# Changing an antibody Fv against the chaperone Skp

Target, the molecular chaperone Skp from Bacillota: MKKAIATALMAAMMTVGTVGASFAAGLGTIDMAALLQKHPNYPKAMAQWRSDVEKAQKDFQDQVKKEKDPKAQQELAQKFNVQLNKQRIELFTPLEKDILEKTKAVKQEKGLDYVVLNGSVVDGQGQDITNDVAAKLK

Starting Fv, with heavy chain (HC) and light chain (LC) each numbered sequentially: VH: EVQLVQSGAEVKKPGSSVKVSCKASGGTSSSLIISWVRQAPGQGLEWMGVIISIIDATNYAQKFQGRVTITADESTSTAYMELSSLRSEDTAVYYCARLHLLLGLLLSWGQGTLVTVSS VL: NFMLTQPHSVSESPGKTVTISCTRSSGSINSNSVQWYQQRPGSAPTTVIYEDFLLASGVPDRFSGSIDSSSNSASLTISGLKTEDEADYYCQSAVGGSGVLVFGGGTKLTVL

Predicted complex (target, then binder):
Amino acid sequence: MKKAIATALMAAMMTVGTVGASFAAGLGTIDMAALLQKHPNYPKAMAQWRSDVEKAQKDFQDQVKKEKDPKAQQELAQKFNVQLNKQRIELFTPLEKDILEKTKAVKQEKGLDYVVLNGSVVDGQGQDITNDVAAKLK
Amino acid sequence: EVQLVQSGAEVKKPGSSVKVSCKASGGTSSSLIISWVRQAPGQGLEWMGVIISIIDATNYAQKFQGRVTITADESTSTAYMELSSLRSEDTAVYYCARLHLLLGLLLSWGQGTLVTVSS
Amino acid sequence: NFMLTQPHSVSESPGKTVTISCTRSSGSINSNSVQWYQQRPGSAPTTVIYEDFLLASGVPDRFSGSIDSSSNSASLTISGLKTEDEADYYCQSAVGGSGVLVFGGGTKLTVL
């Protein structure tokens, strides 16, 4: 329970049982899926991902037809799958980092105790800060 | 690669609590996103919850809501899972795993921590 | 939320092919990616398939993943079975961007 200072003397007495912050007052909520879609670099990341997939498929097809050994063909397919996973992680990791850094900033600016992901609050209602975070995404 | 090292095995009495640690080392240093998964003997994997350390954000499986607390210390790159009011059914191996939140991928797993609850 | 249902066990002879199914109870299997994990006794799970069909590093390409939208399911197929493939296999998906993970019940693969 958070303590209020000084004003507790008020009238003070009229609200003695409410001097601390409520659970809901210190709680923010965010929607990560919405923030991803609102991120200004999301369209570029998706376009690059589609391009990476198309290039990998073409390069695989060009290379696999030069391989006669079925085991070598299998190893080639694995190489491209590993490459695509690495590329996908590399494309979306910066977006995740940026969203989380901006969420931290909004949490600090609003003096929130903690933030939960959308749909995780069972009791009480947190302050939805999704749009505040979205406003910081550049 | 990021490696996850968990604290050692524990033997606990019913009604007590256990706190398992998960230290991340190597890799990039930005945010630590740790999911906790347990496995009772002869049973499947059961998701318990997640923490996003940079913002201290959590989400818990409904089954564990009220008994589990997941925390993180970003300065030491360590996450903690505390389970209270232990029962014999809580005997399990507890894993931490690093989560890529946006992709929903578990990138690496800790070695597991056996917690045995017996009288 | 949804459940992922797997057969409890499957068995097959070395050199043969086995398919392990993972059926989603509600909502579309296509809503979130499906991962597959292999777990040997006494070890932590390791990823074999991520993003429905992409092989993890070091995994032989006789492992493959697929999606069947009509049955609302994912599948792990292992061809040319070897005795070292004997393990427990779990499928996993997620719930939106909530951090919530859903695991299938697991399938024990026996290579006879």

All structures and binding effects here are computational predictions, not experimental measurements.

## Round 1: HC I52Y, HC L102I and LC Y50V

Which direction does binding move with these changes?

Result: Downward, in the prediction, so the starting design remains the parent sequence. LC V50 lacks the tyrosine's hydrogen bond to the backbone of target N81 and only grazes N85. In CDR-H2, HC Y52 keeps target L117 but loses L100, while HC I102 retains the leucine's contacts. The first two changes are the likelier causes, though neither is isolated.

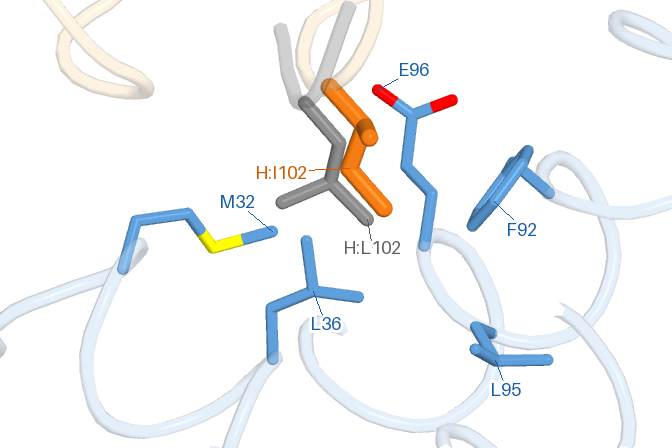
HC L102I is shown near target M32, L36, L95 and E96, with the old side chain gray, the new one orange and the target's residues blue. Here and below, any dashes link polar atoms that lie close in one sampled model; the text counts only contacts that most of the models share.

## Round 2: LC V95E

Is binding preserved in the LC V95E variant?

Result: Yes, predicted binding is essentially preserved. Neither side chain at this CDR-L3 position makes lasting contact with the target, which probably explains why the charge is tolerated. The change is not kept.

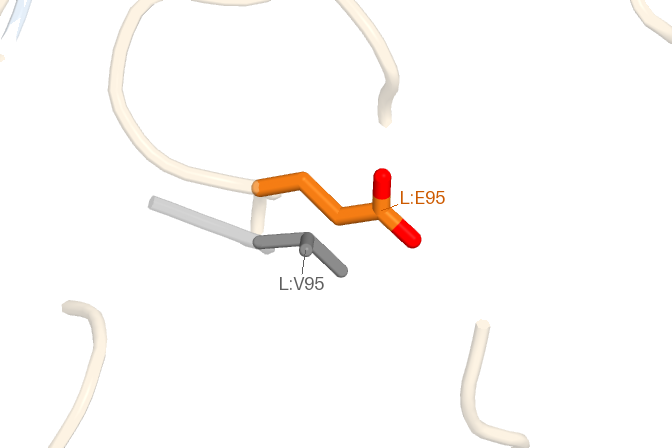
LC V95E is shown with no target residue close enough to draw.

## Round 3: HC S31Y

What happens to binding when HC S31Y is introduced?

Result: Predicted binding increases. The CDR-H1 serine only brushes target L100, whereas tyrosine lies against target K97 and L100 and hydrogen-bonds to E96. Its broad ring and polar tip appear to suit this helix, where charged and hydrophobic residues sit together. HC H100 also gains a hydrogen bond to target E96. The change joins the parent sequence.

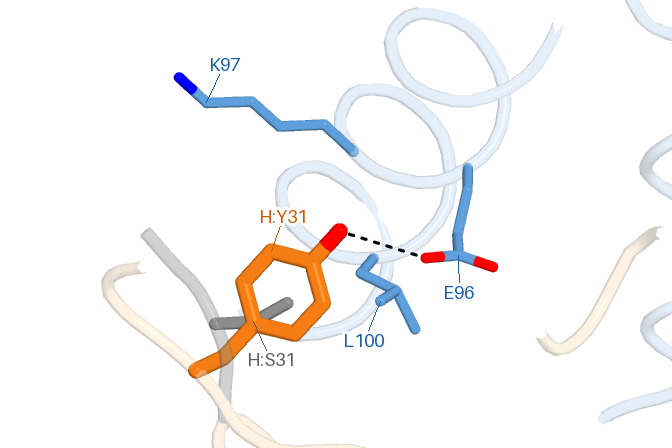
HC S31Y is shown with target E96, K97 and L100.

## Round 4: HC D56L, L105Y and L107F

Is the effect of these changes on affinity enhancing, neutral or detrimental?

Result: Detrimental, as modelled, and none is kept. HC F107 loses the leucine's packing against target I89, and neighbouring HC L102 and L103 lose target L95 and I89, respectively. HC positions 56 and 105 make only glancing contact before and after. The bulkier rings may disturb the fit of CDR-H3.

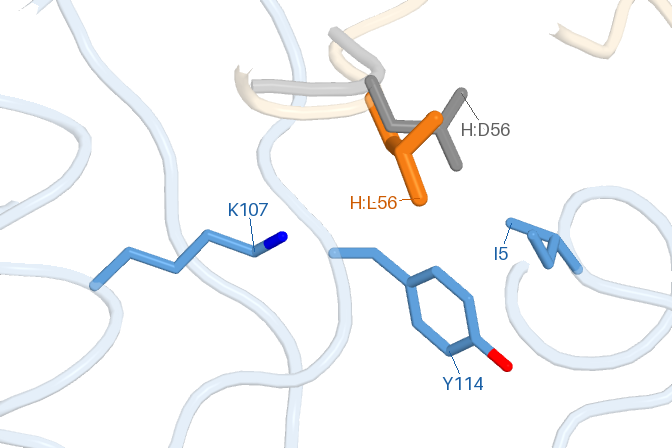
HC D56L is shown with target I5, K107 and Y114.

## Round 5: HC I33V

Which way does binding move with HC I33V?

Result: Nowhere; predicted binding stays flat. The CDR-H1 isoleucine skims target E96 and L100, and the shorter valine skims only E96, so there seems little to lose. The parent sequence keeps isoleucine.

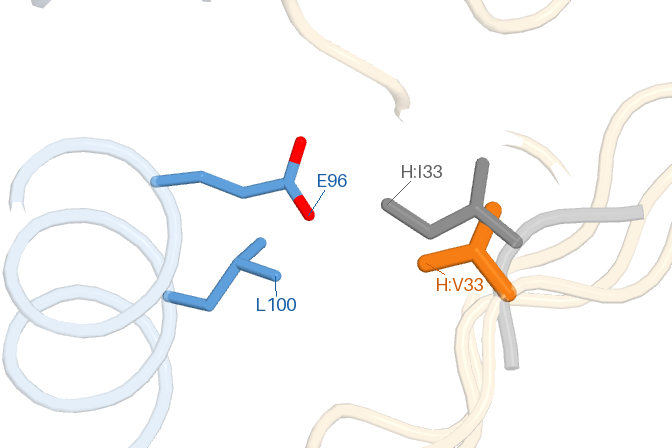
HC I33V is shown with target E96 and L100.

## Round 6: LC S98P

Is binding preserved with LC S98P?

Result: No, it is predicted to fall, and serine stays. This CDR-L3 serine rests against target N118, while proline only grazes target M32. The Fv shifts, and HC L107 loses target I89. Proline restricts the backbone and lacks an amide hydrogen, either of which could unsettle the loop.

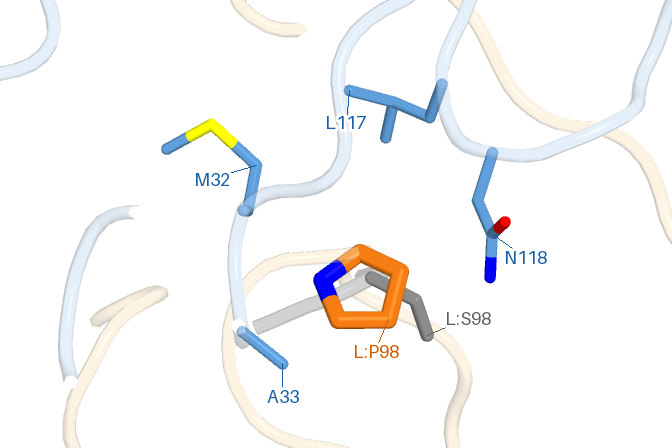
LC S98P is shown with target M32, A33, L117 and N118.

## Round 7: LC L55H

Suppose LC L55H is introduced: what happens to binding?

Result: Predicted binding stays put. Both side chains at this CDR-L2 position pack against target N81, and histidine adds a hydrogen bond to it. That bond may merely repay the cost of taking polar groups out of water. The change is not carried forward.

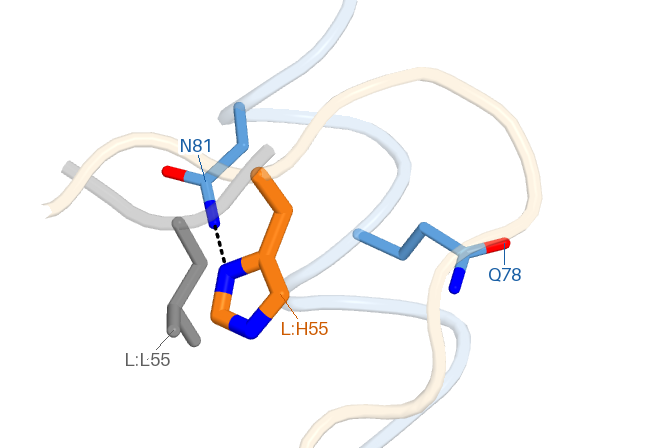
LC L55H is shown with target Q78 and N81.

## Round 8: HC I54T, HC I55T and LC Y50W

How would you classify this combination: enhancing, neutral or detrimental?

Result: Strongly detrimental to predicted affinity, so the parent sequence stands. In it, the two CDR-H2 isoleucines cover target L100, T103 and K104, and LC Y50 hydrogen-bonds to the target helix carrying N81 and N85. The variant cannot be placed reliably, so its contacts are unknown. Threonine's smaller hydrophobic surface and tryptophan's bulk are both plausible causes.

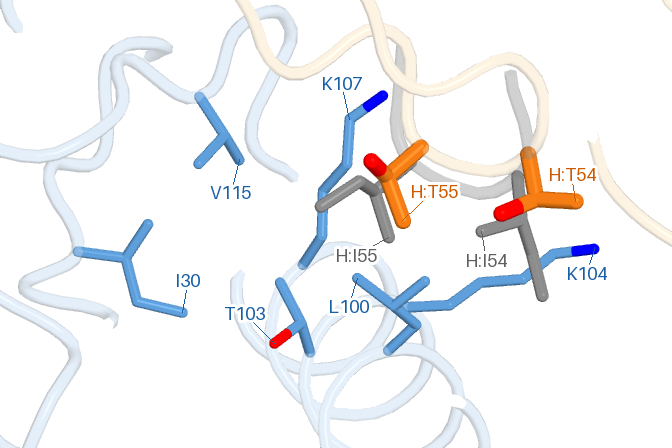
HC I54T and I55T are shown with target L100, T103, K104 and K107.

## Round 9: HC Y31S, HC A57M and LC S31T

In which direction do these changes move binding?

Result: Downward, by prediction, and all are dropped. HC M57 gains packing against target V116 and L117, but HC S31 gives up the tyrosine's contacts with target E96, K97 and L100. LC position 31 has no stable contact either way. The Fv also shifts, and HC H100 loses its hydrogen bond to target E96. These losses seem to outweigh the new packing.

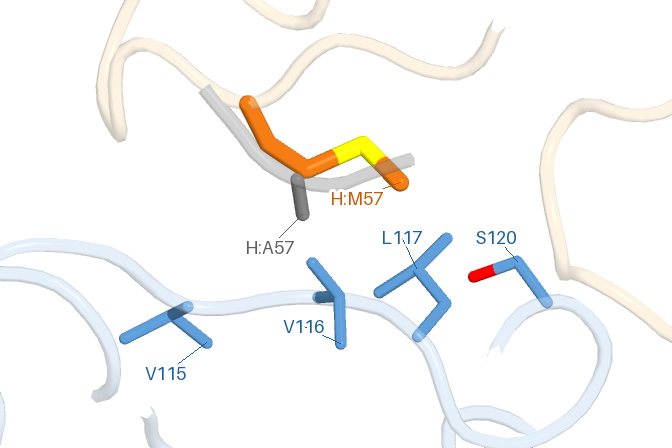
HC A57M is shown with target V115, V116, L117 and S120.

## Round 10: HC H100T

Does the HC H100T variant preserve binding?

Result: No, computed binding is reduced, and histidine stays. From CDR-H3, it packs against target F92 and E96 and hydrogen-bonds to T93 and E96. Threonine scarcely reaches E96, and HC L102 loses target L95. Though polar, threonine is probably too short to bridge these residues.

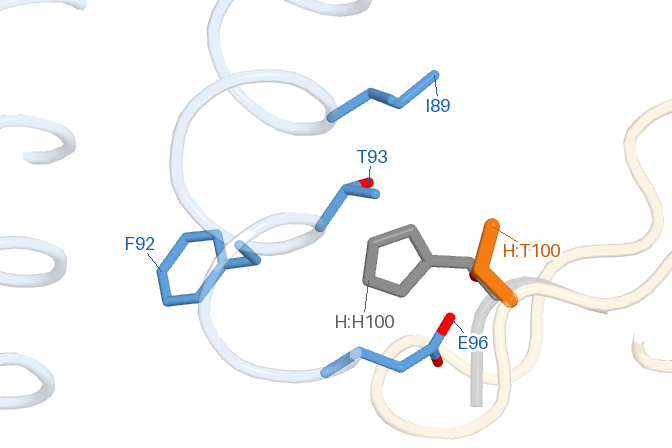
HC H100T is shown with target I89, F92, T93 and E96.

## Round 11: HC I52W, HC N59Q and LC Y50M

What happens to binding when these three go in together?

Result: Predicted binding decreases sharply, and none is kept. No reliable arrangement of the complex emerges, so only the old contacts offer clues. Tryptophan may not fit where HC I52 meets target L100 and L117, and methionine lacks the hydrogen-bonding hydroxyl of LC Y50. HC N59 has only faint contacts to lose.

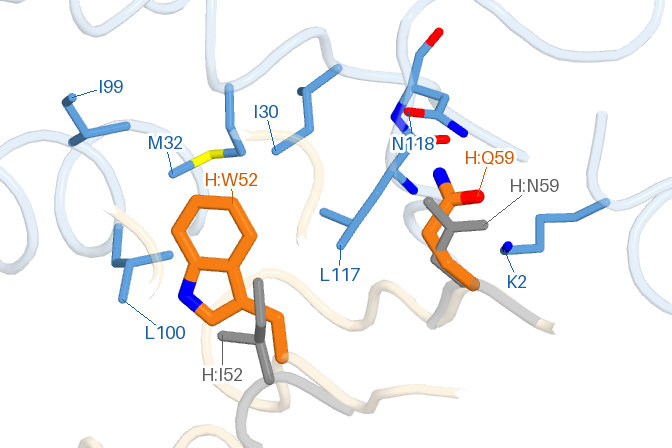
HC I52W and N59Q are laid onto the parent sequence's pose, near target K2, L100, L117 and N118.

## Round 12: HC G104K, HC L105S and LC L54I

Are these changes enhancing, neutral or detrimental?

Result: Strongly enhancing for predicted affinity, and all three enter the parent sequence. LC position 54 trades target W49 for R88, while neither HC K104 nor S105 holds a target contact.

The Fv settles differently: HC R98 forms a salt bridge with target E96, HC N59 hydrogen-bonds to target S120, and HC L101 meets target L100. Some contacts go, including the backbone hydrogen bond from HC L102 to target E96. The benefit therefore looks indirect and cannot be assigned to one change.

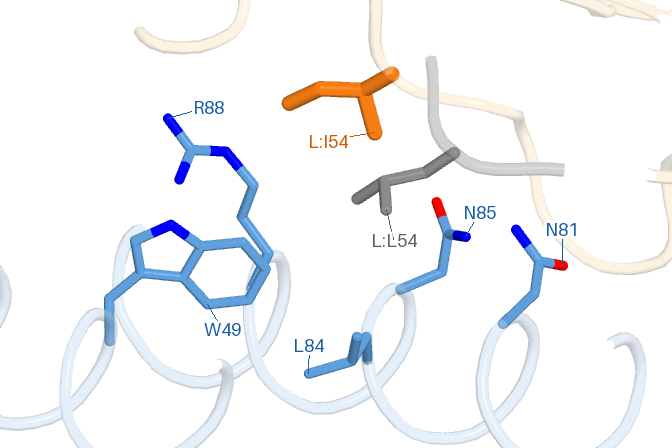
LC L54I is shown with target W49, N81, N85 and R88.

## Round 13: HC A57M, LC A56H and LC G99A

Which direction does binding take with this set?

Result: Upward, as computed, and the set is carried forward. HC M57 packs against the target strand at V116 and L117, a hydrophobic surface that alanine hardly reaches. Both LC positions remain in marginal contact, and HC T28 gains target T93. Methionine offers the most visible explanation, but it is not tested alone.

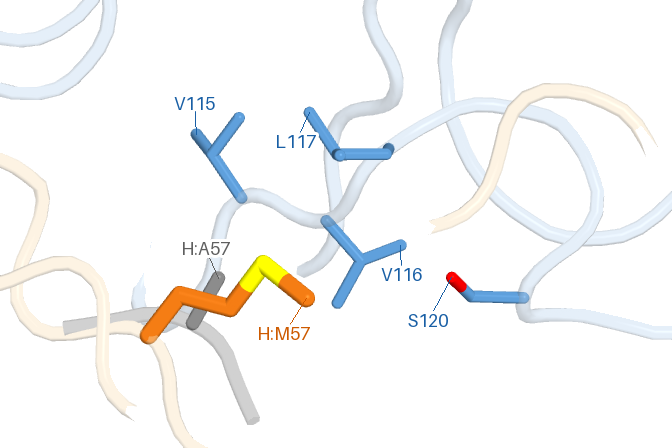
HC A57M is shown beside target V115, V116, L117 and S120.

## Round 14: HC Y31S, HC M57A and LC H56A

Is binding preserved when these positions return to their starting residues?

Result: Yes, it is essentially preserved in the prediction, and the parent sequence is unchanged. HC S31 loses the hydrogen bond to target E96, and HC A57 loses the strand packing, while LC A56 gains a backbone hydrogen bond to target N81. The contacts do not fully explain the tie. HC Y31 may matter less after the rearrangement in round 12.

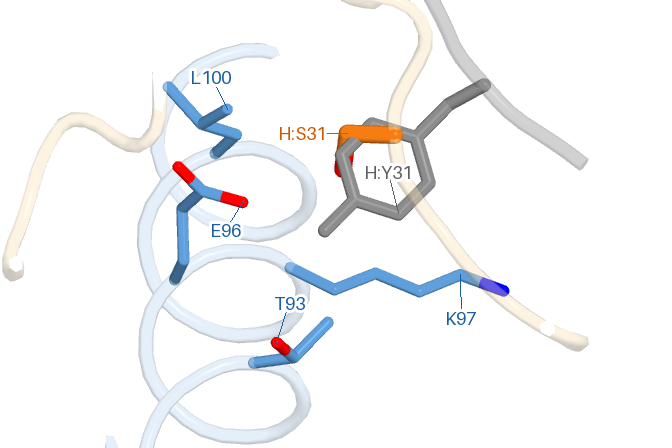
HC Y31S is shown with target T93, E96, K97 and L100.

## Round 15: HC I55W, LC Y50H and LC I54W

What happens to binding with these replacements?

Result: Predicted binding decreases steeply, and none is kept. Both tryptophans find new partners, including target I30 and L117 for HC W55 and target W49 and L84 for LC W54. However, HC W55 loses the backbone hydrogen bond to target K107, and LC H50 loses the tyrosine's hold on target N85 and R88. The Fv shifts, parting HC Y31 from target E96. The large rings may gain their contacts at the expense of the overall fit.

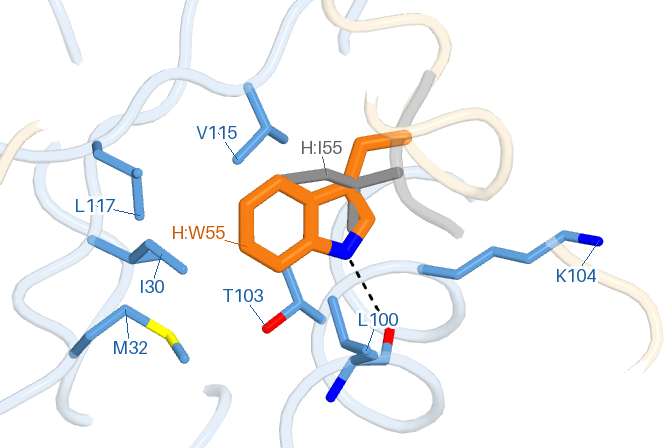
HC I55W is shown with target I30, L100, T103, K104 and L117.

## The resulting design

The best design comes from round 13 and is predicted to bind far better than the start. It carries HC S31Y, A57M, G104K and L105S, with LC L54I, A56H and G99A.

Final sequence: VH: EVQLVQSGAEVKKPGSSVKVSCKASGGTSSYLIISWVRQAPGQGLEWMGVIISIIDMTNYAQKFQGRVTITADESTSTAYMELSSLRSEDTAVYYCARLHLLLKSLLSWGQGTLVTVSS VL: NFMLTQPHSVSESPGKTVTISCTRSSGSINSNSVQWYQQRPGSAPTTVIYEDFILHSGVPDRFSGSIDSSSNSASLTISGLKTEDEADYYCQSAVGGSAVLVFGGGTKLTVL

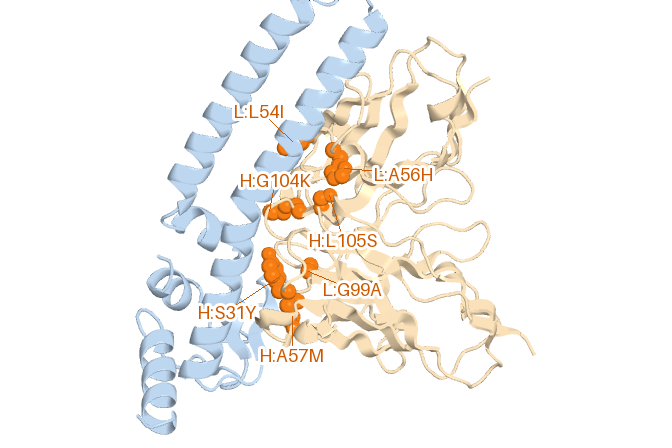
The whole complex is shown with the target pale blue, the Fv pale orange and side chains that differ from the start as orange spheres.

## What Skp wants from a binder

The predictions favor leucines at HC 101 to 103 against target M32, L36, F92 and L95, with polar partners for the adjacent E96: histidine at HC 100 and arginine at HC 98. They also favor isoleucines at HC 52, 54 and 55 around target L100, and LC Y50 and E51 facing target N85 and R88. Among these, only HC H100 is tested alone.

Tyrosine at HC 31 helps in the earlier pose and methionine at HC 57 adds strand packing, but reverting both along with LC H56 leaves predicted binding about level. The largest predicted gain comes from HC K104, HC S105 and LC I54 together.

The predictions disfavor proline at LC 98 and threonine at HC 100. Every combination that replaces LC Y50 or adds aromatic bulk to CDR-H2 or CDR-H3 also fares worse, so these are best avoided, although the blame cannot be divided among individual changes.